Substitutions in a minibinder against a bacterial CARDB domain-containing protein

Target, a CARDB domain-containing protein: MASGILGQSAPSASSNTTVYTVPSSILAVVNVMVINRSGSNPVNVRIALSGSSSPSTTEWIEYDVTVPPKGVVERTGMALQAGKRVVVYMSTGDTSVTVTGLEQSA

Starting binder: SIRELFLELQRYMAEVNRNRPPGRQTIFRFDPDLSEEEQEKAFELMAKQYPDDIRDFEEYRNR

The predicted pose of the binder on its target:
């Protein structure tokens, strides 16, 4: 059982990035934190919980939520089965994404 | 049932989140593909990670 940081990324702008994939035979409850490092530019953030690196429309749990300069968005308490991914998309390249959580054998 | 428990939790957290900044909200969601057993394990993991939120929720339920 792992706990703490499960994945981190500084995603490129305008592309999907998988930050964390739940390992086989693992159930995870995860938190996603996105911070905007820019002092002047807002960012539009998308977050999906998906079995694919290219999430379908229904898999996005945030779609273009605006994070102001130096701002943060956090979504917590998401239970994922093995093989599911945290996939993000950012409108700028000035963000850092951290996935934390707990993993348990399932 | 655990499904009913999660529906109550989601409603409770929506009310709590109304008083939080939009970017700092706690959302308790299940992957819809979880079995009932996996949902029970997920709730246990959530209680380990968010003991204050779950405690407050349980107090809310028992008022």
């Amino acid at each position: 059982m792992a706990s703490g940081i499960l994945g981190q990324s500084a995603p490129s702008a305008s592309s999907n990035t998988t930050v964390y994939t739940v390992p086989s035979s693992i159930l995870a409850v995860v938190n996603v934190m996105v911070i905007n490092r820019s002092g002047s530019n807002p960012v539009n953030v998308r977050i999906a919980l998906s079995g694919s690196s290219s999430p379908s429309t229904t898999e996005w749990i945030e779609y273009d939520v605006t994070v102001p300069p130096k701002g943060v968005v956090e979504r917590t308490g998401m239970a994922l089965q093995a093989g599911k991914r945290v996939v993000v998309y950012m409108s700028t390249g000035d963000t850092s994404v951290t996935v934390t959580g707990l993993e348990q054998s399932a | 049932s655990i499904r009913e428990l999660f529906l109550e939790l989601q409603r409770y957290m929506a009310e709590v989140n109304r008083n939080r900044p939009p970017g700092r909200q706690t959302i308790f969601r299940f992957d819809p593909d979880l079995s009932e057993e996996e949902q029970e394990k997920a709730f246990e993991l959530m209680a380990k990670q968010y003991p204050d939120d779950i405690r407050d929720f349980e107090e809310y339920r028992n008022r």

Every structure and binding effect described here is predicted by computation rather than measured.

Step 1. What happens when the starting binder takes Ile27 to Tyr, Arg29 to Leu and Leu45 to Phe? Result: predicted binding is weaker. The model cannot place either design reliably on the target, so no contacts explain the difference. The starting design remains the reference, the best so far.

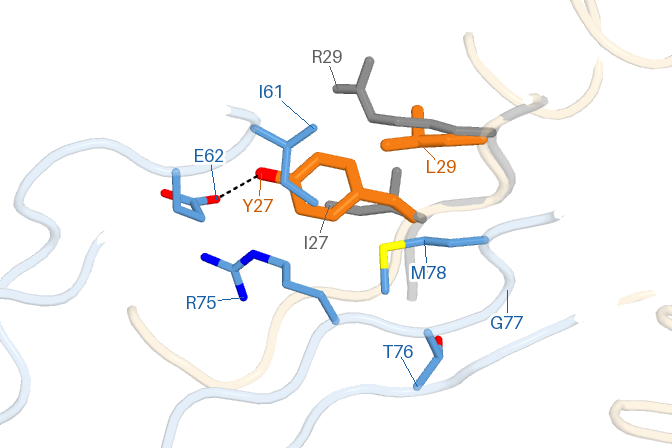
Ile27 to Tyr and Arg29 to Leu near target Ile61 and Arg75 to Met78, with old side chains gray, new ones orange and target residues blue. Only one of the repeated predictions is pictured each time, with dashes for its possible hydrogen bonds; the discussion ignores those that don't recur across predictions.

Step 2. How does the binder fare with Gln25 to Leu, Leu45 to Met and Tyr50 to Phe? Result: predicted affinity rises, and this becomes the reference. A well-defined binding mode appears. Leu25, in the binder's strand, forms backbone hydrogen bonds with target Glu74 and Thr76 and lies against Arg75. Met45, in the second helix, rests on target Leu27, Ala28, Val29, Leu102 and Gln104, while Phe50, in a loop, covers target Thr76 and Gly77. Nonpolar side chains plausibly suit these surfaces, though no single substitution can be credited.

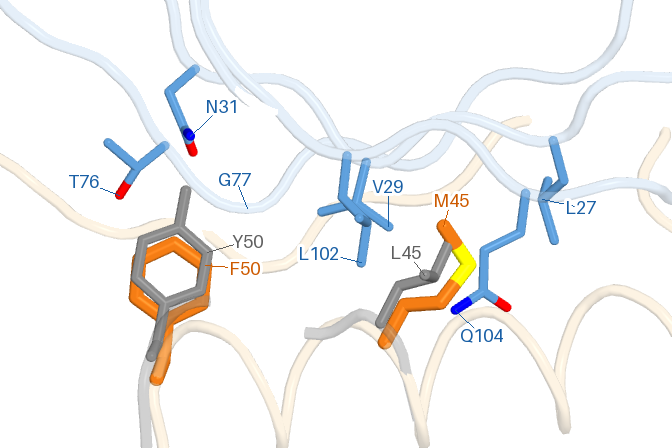
Leu45 to Met and Tyr50 to Phe, with target Leu27, Val29, Thr76, Gly77, Leu102 and Gln104.

Step 3. What follows from Glu38 to Gln and Gln49 to Met, both in the second helix? Result: the design is predicted to bind better, and both are carried forward. Gln38, like the glutamate, only grazes target Leu27 and Gln81. Met49 gives up a hydrogen bond to target Asn31, keeps contact with Val29 and Leu102, and adds Gly101. Binder Asp31 also gains a hydrogen bond to the target's Gln81 backbone. Methionine may suit its greasy patch better than an amide, but the substitutions are not tested separately.

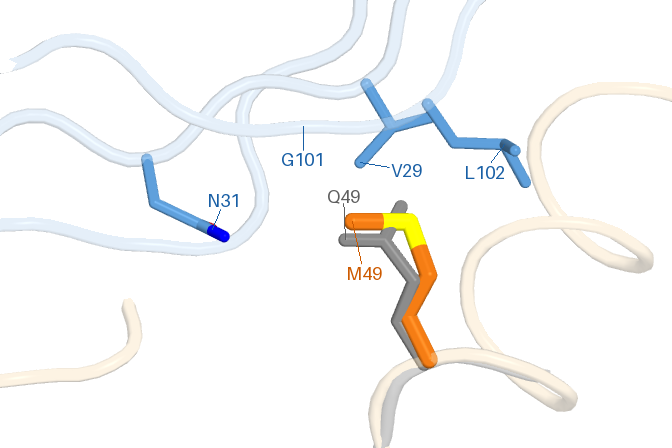
Gln49 to Met, with target Val29, Asn31, Gly101 and Leu102.

Step 4. What about Thr26 to Leu, Asp31 to His and Ala42 to Met? Result: predicted affinity falls sharply, and the reference stands. The binder's placement becomes uncertain. In the reference, Thr26 hydrogen-bonds to target Thr76, and Asp31 forms a salt bridge with target Lys84 and hydrogen bonds to the backbone of Ala79 and Gln81. Leucine lacks the hydroxyl and histidine the negative charge. Methionine might also crowd the spot where Ala42 brushes target Leu27, Val29 and Ala79. Any of these could contribute.

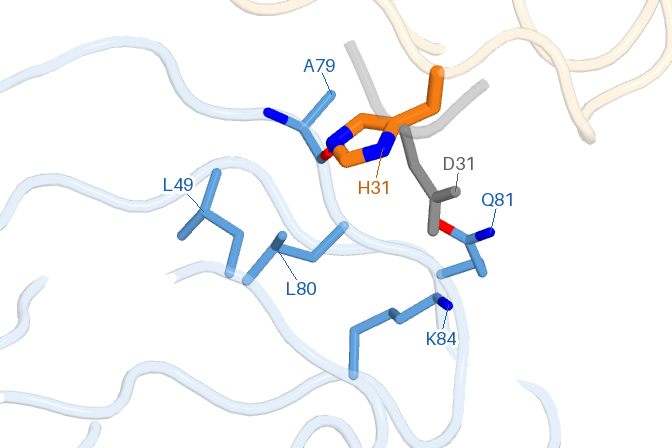
Asp31 to His, with target Leu49, Ala79, Leu80, Gln81 and Lys84.

Step 5. What does Phe50 to Val do alone? Result: the binder is less likely to bind, by the model, so Phe50 stays. The ring covers target Thr76 and Gly77, whereas valine hardly reaches Thr76. Binder Thr26 and Phe28 also lose hydrogen bonds to those two target residues. Glycine has no side chain, so a broad ring can probably lie close over it and steady the neighboring backbone pairing.

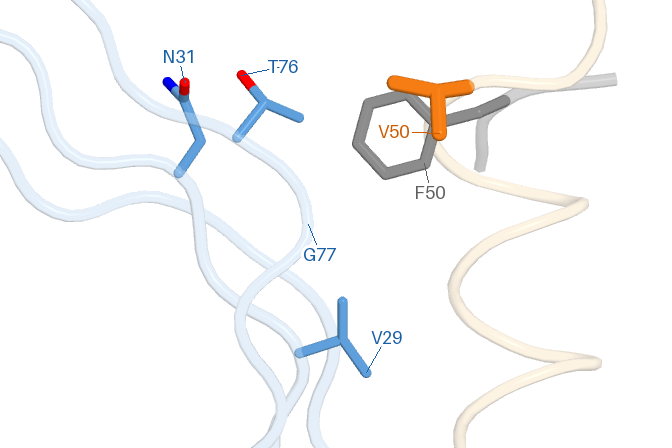
Phe50 to Val, with target Val29, Asn31, Thr76 and Gly77.

Step 6. And if Phe50 to Val comes with Leu34 to Ala and Arg63 to Gln? Result: predicted binding is about the same, and the reference is kept. In its loop, Ala34 retains leucine's contact with target Gln81 but loses Leu27. Val50 again only skims target Thr76, and position 63 makes no lasting contact either way. Three hydrogen bonds disappear, while binder Arg29 and Met49 gain contacts. The contacts do not clearly explain why this fares better than valine alone.

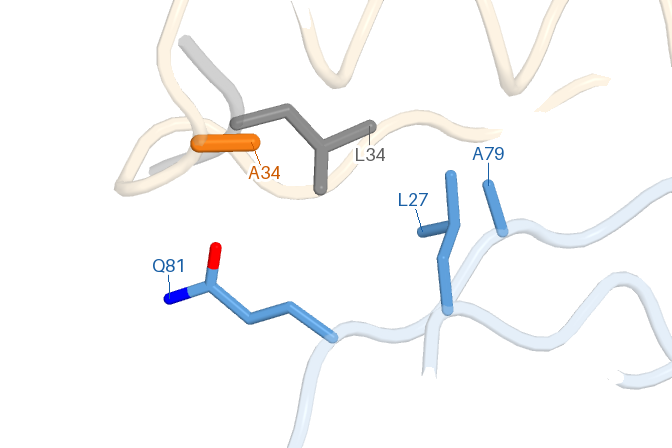
Leu34 to Ala, with target Leu27, Ala79 and Gln81.

Step 7. How do Phe28 to Ile, Arg29 to Lys and Met49 to Ser act together? Result: predicted binding is much weaker, and none is kept. No dependable binding mode remains. In the reference, loop residues Phe28 and Arg29 pair their backbones with target Thr76, Gly77 and Ala79, and Phe28 also lies against Gly77. Small, polar serine is unlikely to replace Met49 against target Val29 and Leu102, though this step cannot single out a cause.

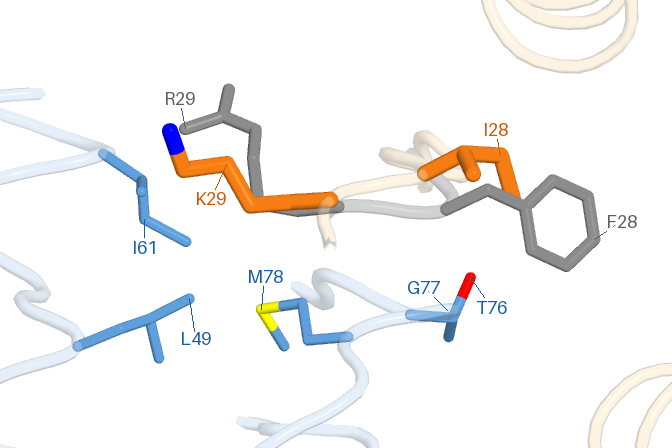
Phe28 to Ile and Arg29 to Lys, with target Leu49, Ile61, Thr76, Gly77 and Met78.

Step 8. What comes of Arg24 to Lys, Asp31 to Gln and Phe50 to Val? Result: the set is expected to reduce affinity and is dropped. Lys24, in the strand, meets target Glu74 more lightly than arginine does. Neutral Gln31 finds a hydrogen bond to the target's Leu49 backbone but loses the Lys84 salt bridge and the bonds to Ala79 and Gln81. Val50 touches target Thr76 but not Gly77. The lost charge may matter, yet valine alone already lowers predicted affinity.

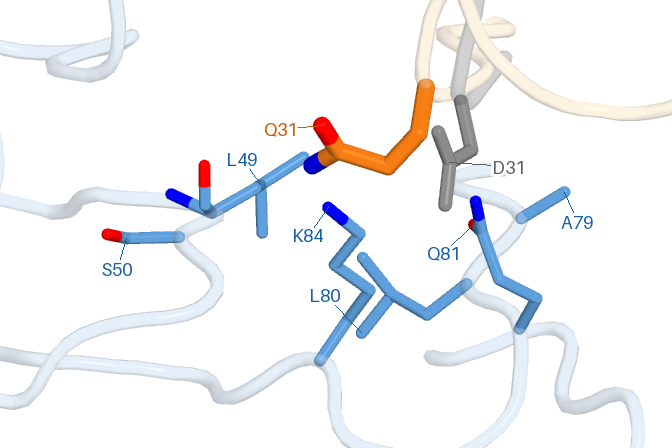
Asp31 to Gln, with target Leu49, Ala79, Leu80, Gln81 and Lys84.

Step 9. What is the effect of Arg29 to Lys by itself? Result: predicted affinity is essentially unchanged, so the reference keeps arginine. Lysine preserves the backbone hydrogen bonds to target Gly77 and Ala79 and adds contact with Ile61. This suggests that the loss in step 7 involves the other substitutions.

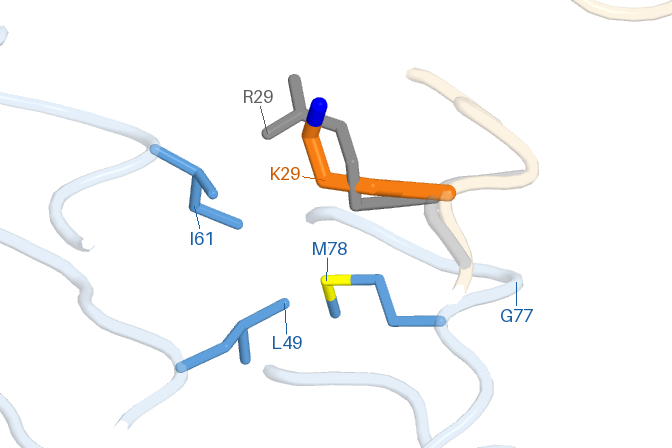
Arg29 to Lys, with target Leu49, Ile61, Gly77 and Met78.

Step 10. How about Arg29 to Gln, which removes the charge? Result: predicted binding holds roughly level, and the reference stays. The same bonds to target Gly77 and Ala79 persist, so this position appears to work through its backbone, with no need for a positive charge.

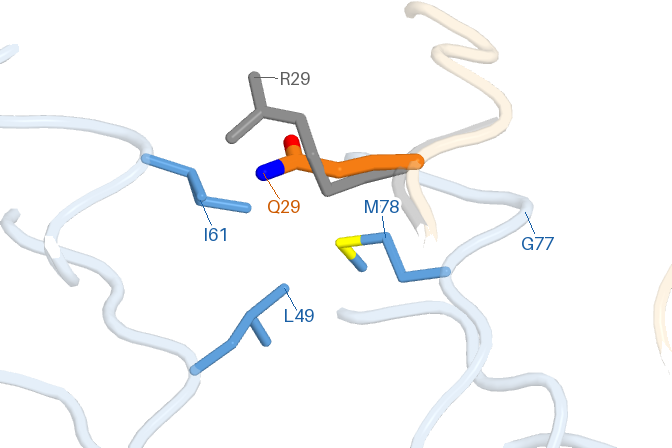
Arg29 to Gln, with target Leu49, Ile61, Gly77 and Met78.

Step 11. What do the loop substitutions Gly23 to Lys and Asp33 to Ile bring? Result: the design is predicted to bind worse and is set aside. Lys23 keeps glycine's backbone hydrogen bonds to target Glu74 and Arg75. Ile33 loses aspartate's salt bridge with target Lys84 and only brushes Gln81, while binder Asp31 loses its bonds to target Ala79 and Gln81. The missing acid is a plausible cause, although replacing flexible glycine could also carry a cost.

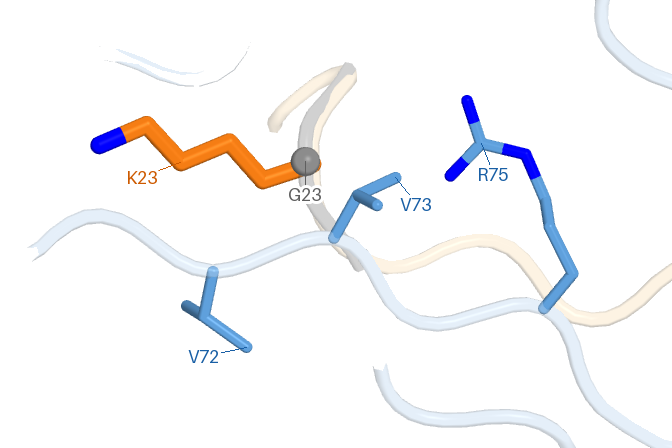
Gly23 to Lys, with target Val72, Val73 and Arg75.

Step 12. What happens with Leu25 to Ile, Lys41 to His and Phe50 to Gln? Result: the binder is far less likely to bind, by the model, and the reference holds. The variant cannot be positioned with confidence. Isoleucine changes the shape of the residue lying against target Arg75. Histidine is shorter than Lys41, which reaches from the second helix to target Leu27 and the Ser105 backbone. Glutamine removes the ring over target Gly77. Their separate effects are unknown.

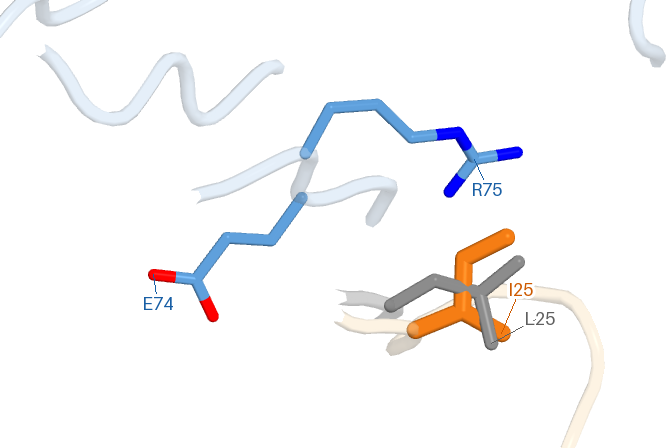
Leu25 to Ile, with target Glu74 and Arg75.

Step 13. What about Leu7 to Ala and Asn19 to Ser in the first helix, with Phe43 to Tyr in the second? Result: predicted binding is stronger, giving a new reference. None of these positions holds a persistent target contact before or after, so the contacts do not explain the gain. An effect on the binder's own fold is possible.

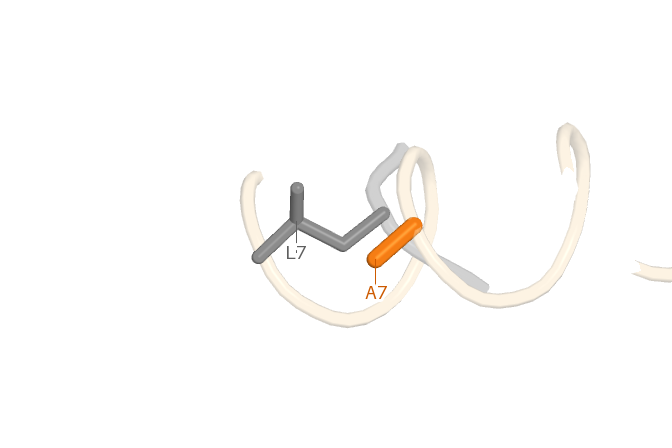
Leu7 to Ala, with no target residue near enough to be drawn.

Step 14. How does Phe50 to Met compare? Result: predicted affinity falls, and phenylalanine is retained. Methionine reaches target Gly77 but not Thr76, and binder Arg24 trades its packing against target Glu74 for a salt bridge. Together with step 5, this suggests that a broad ring serves here better than nonpolar character alone.

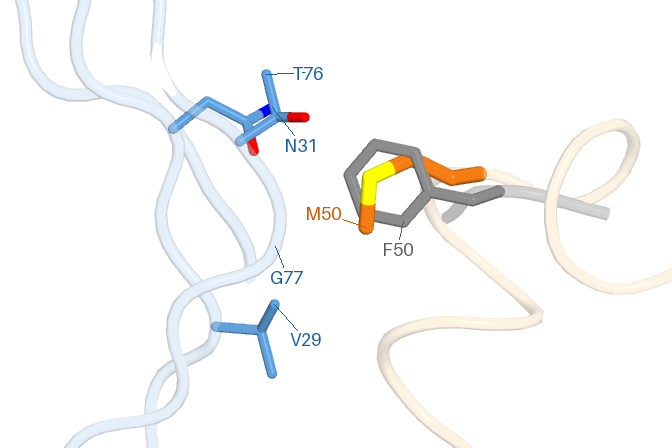
Phe50 to Met, with target Val29, Asn31, Thr76 and Gly77.

Step 15. What follows from Arg24 to Asp and Ile27 to Asn? Result: the design is predicted to bind much worse, so neither is adopted. Arg24 lies against target Val72 and Glu74, whereas aspartate puts a like charge beside Glu74. Asn27, just past the strand, keeps the backbone bond to target Thr76 but loses isoleucine's contacts with Arg75 and Met78. Repulsion and lost nonpolar contact may both contribute.

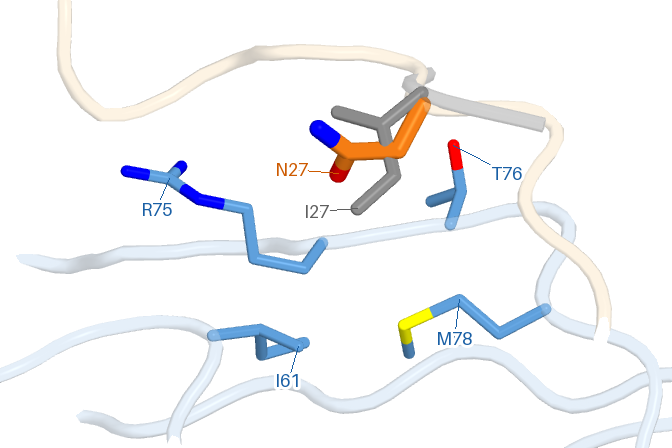
Ile27 to Asn, with target Ile61, Arg75, Thr76 and Met78.

Step 16. What does Phe6 to Val do in the first helix? Result: it is expected to enhance affinity greatly and becomes the reference. Neither side chain makes sustained contact with the target. Elsewhere, binder Asp33 and Gln38 gain hydrogen bonds to target Gln81, Met46 gains contact with target Ala79, and Arg24 loses target Val72. The effect appears indirect, perhaps because a smaller side chain lets the binder settle differently.

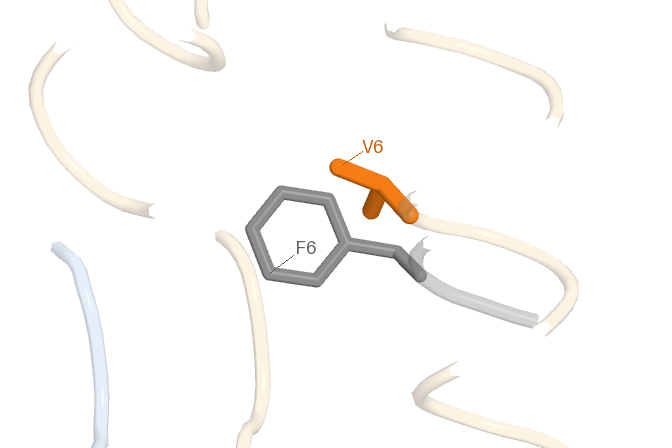
Phe6 to Val, with no target residue near enough to be drawn.

The best design overall combines the substitutions of steps 2, 3, 13 and 16. It has a confidently modelled interface and is predicted to bind far better than the start.

Final binder: SIRELVAELQRYMAEVNRSRPPGRLTIFRFDPDLSEEQQEKAYEMMAKMFPDDIRDFEEYRNR

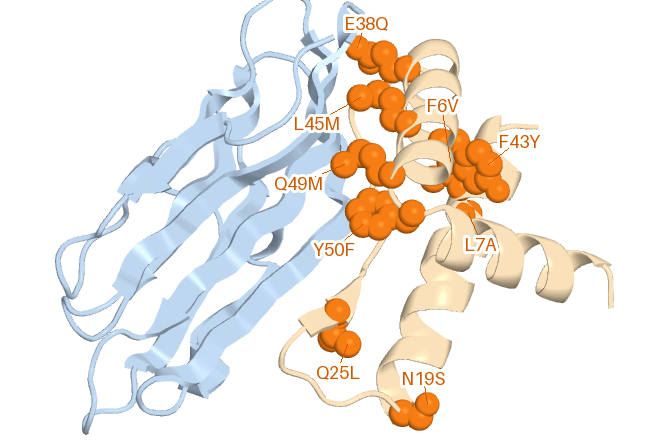
The whole final complex, with the target pale blue, the binder pale orange and side chains that differ from the start as orange spheres.

The predictions favor a binder whose residues 23 to 31 pair their backbone with the target strand from Glu74 to Ala79. Along this stretch, the favored design has Arg24 beside target Glu74, nonpolar Leu25 and Ile27 against Arg75 and Met78, the Thr26 hydroxyl at Thr76, and Phe28 over Gly77. Binder position 29 accepts arginine, lysine or glutamine. Acidic Asp31 and Asp33 meet target Lys84, and Gln38 hydrogen-bonds to target Gln81. Methionines at binder positions 45, 46 and 49 cover the nonpolar patch around target Val29 and Leu102, and Phe50 spans Thr76 and Gly77. Away from the interface, valine is favored over phenylalanine at binder position 6.

The predictions argue against valine or methionine at binder position 50. With less certainty, since the evidence comes from combined substitutions, they also discourage an acid facing target Glu74, removing the acids near target Lys84, and small polar side chains at binder positions 27 and 49.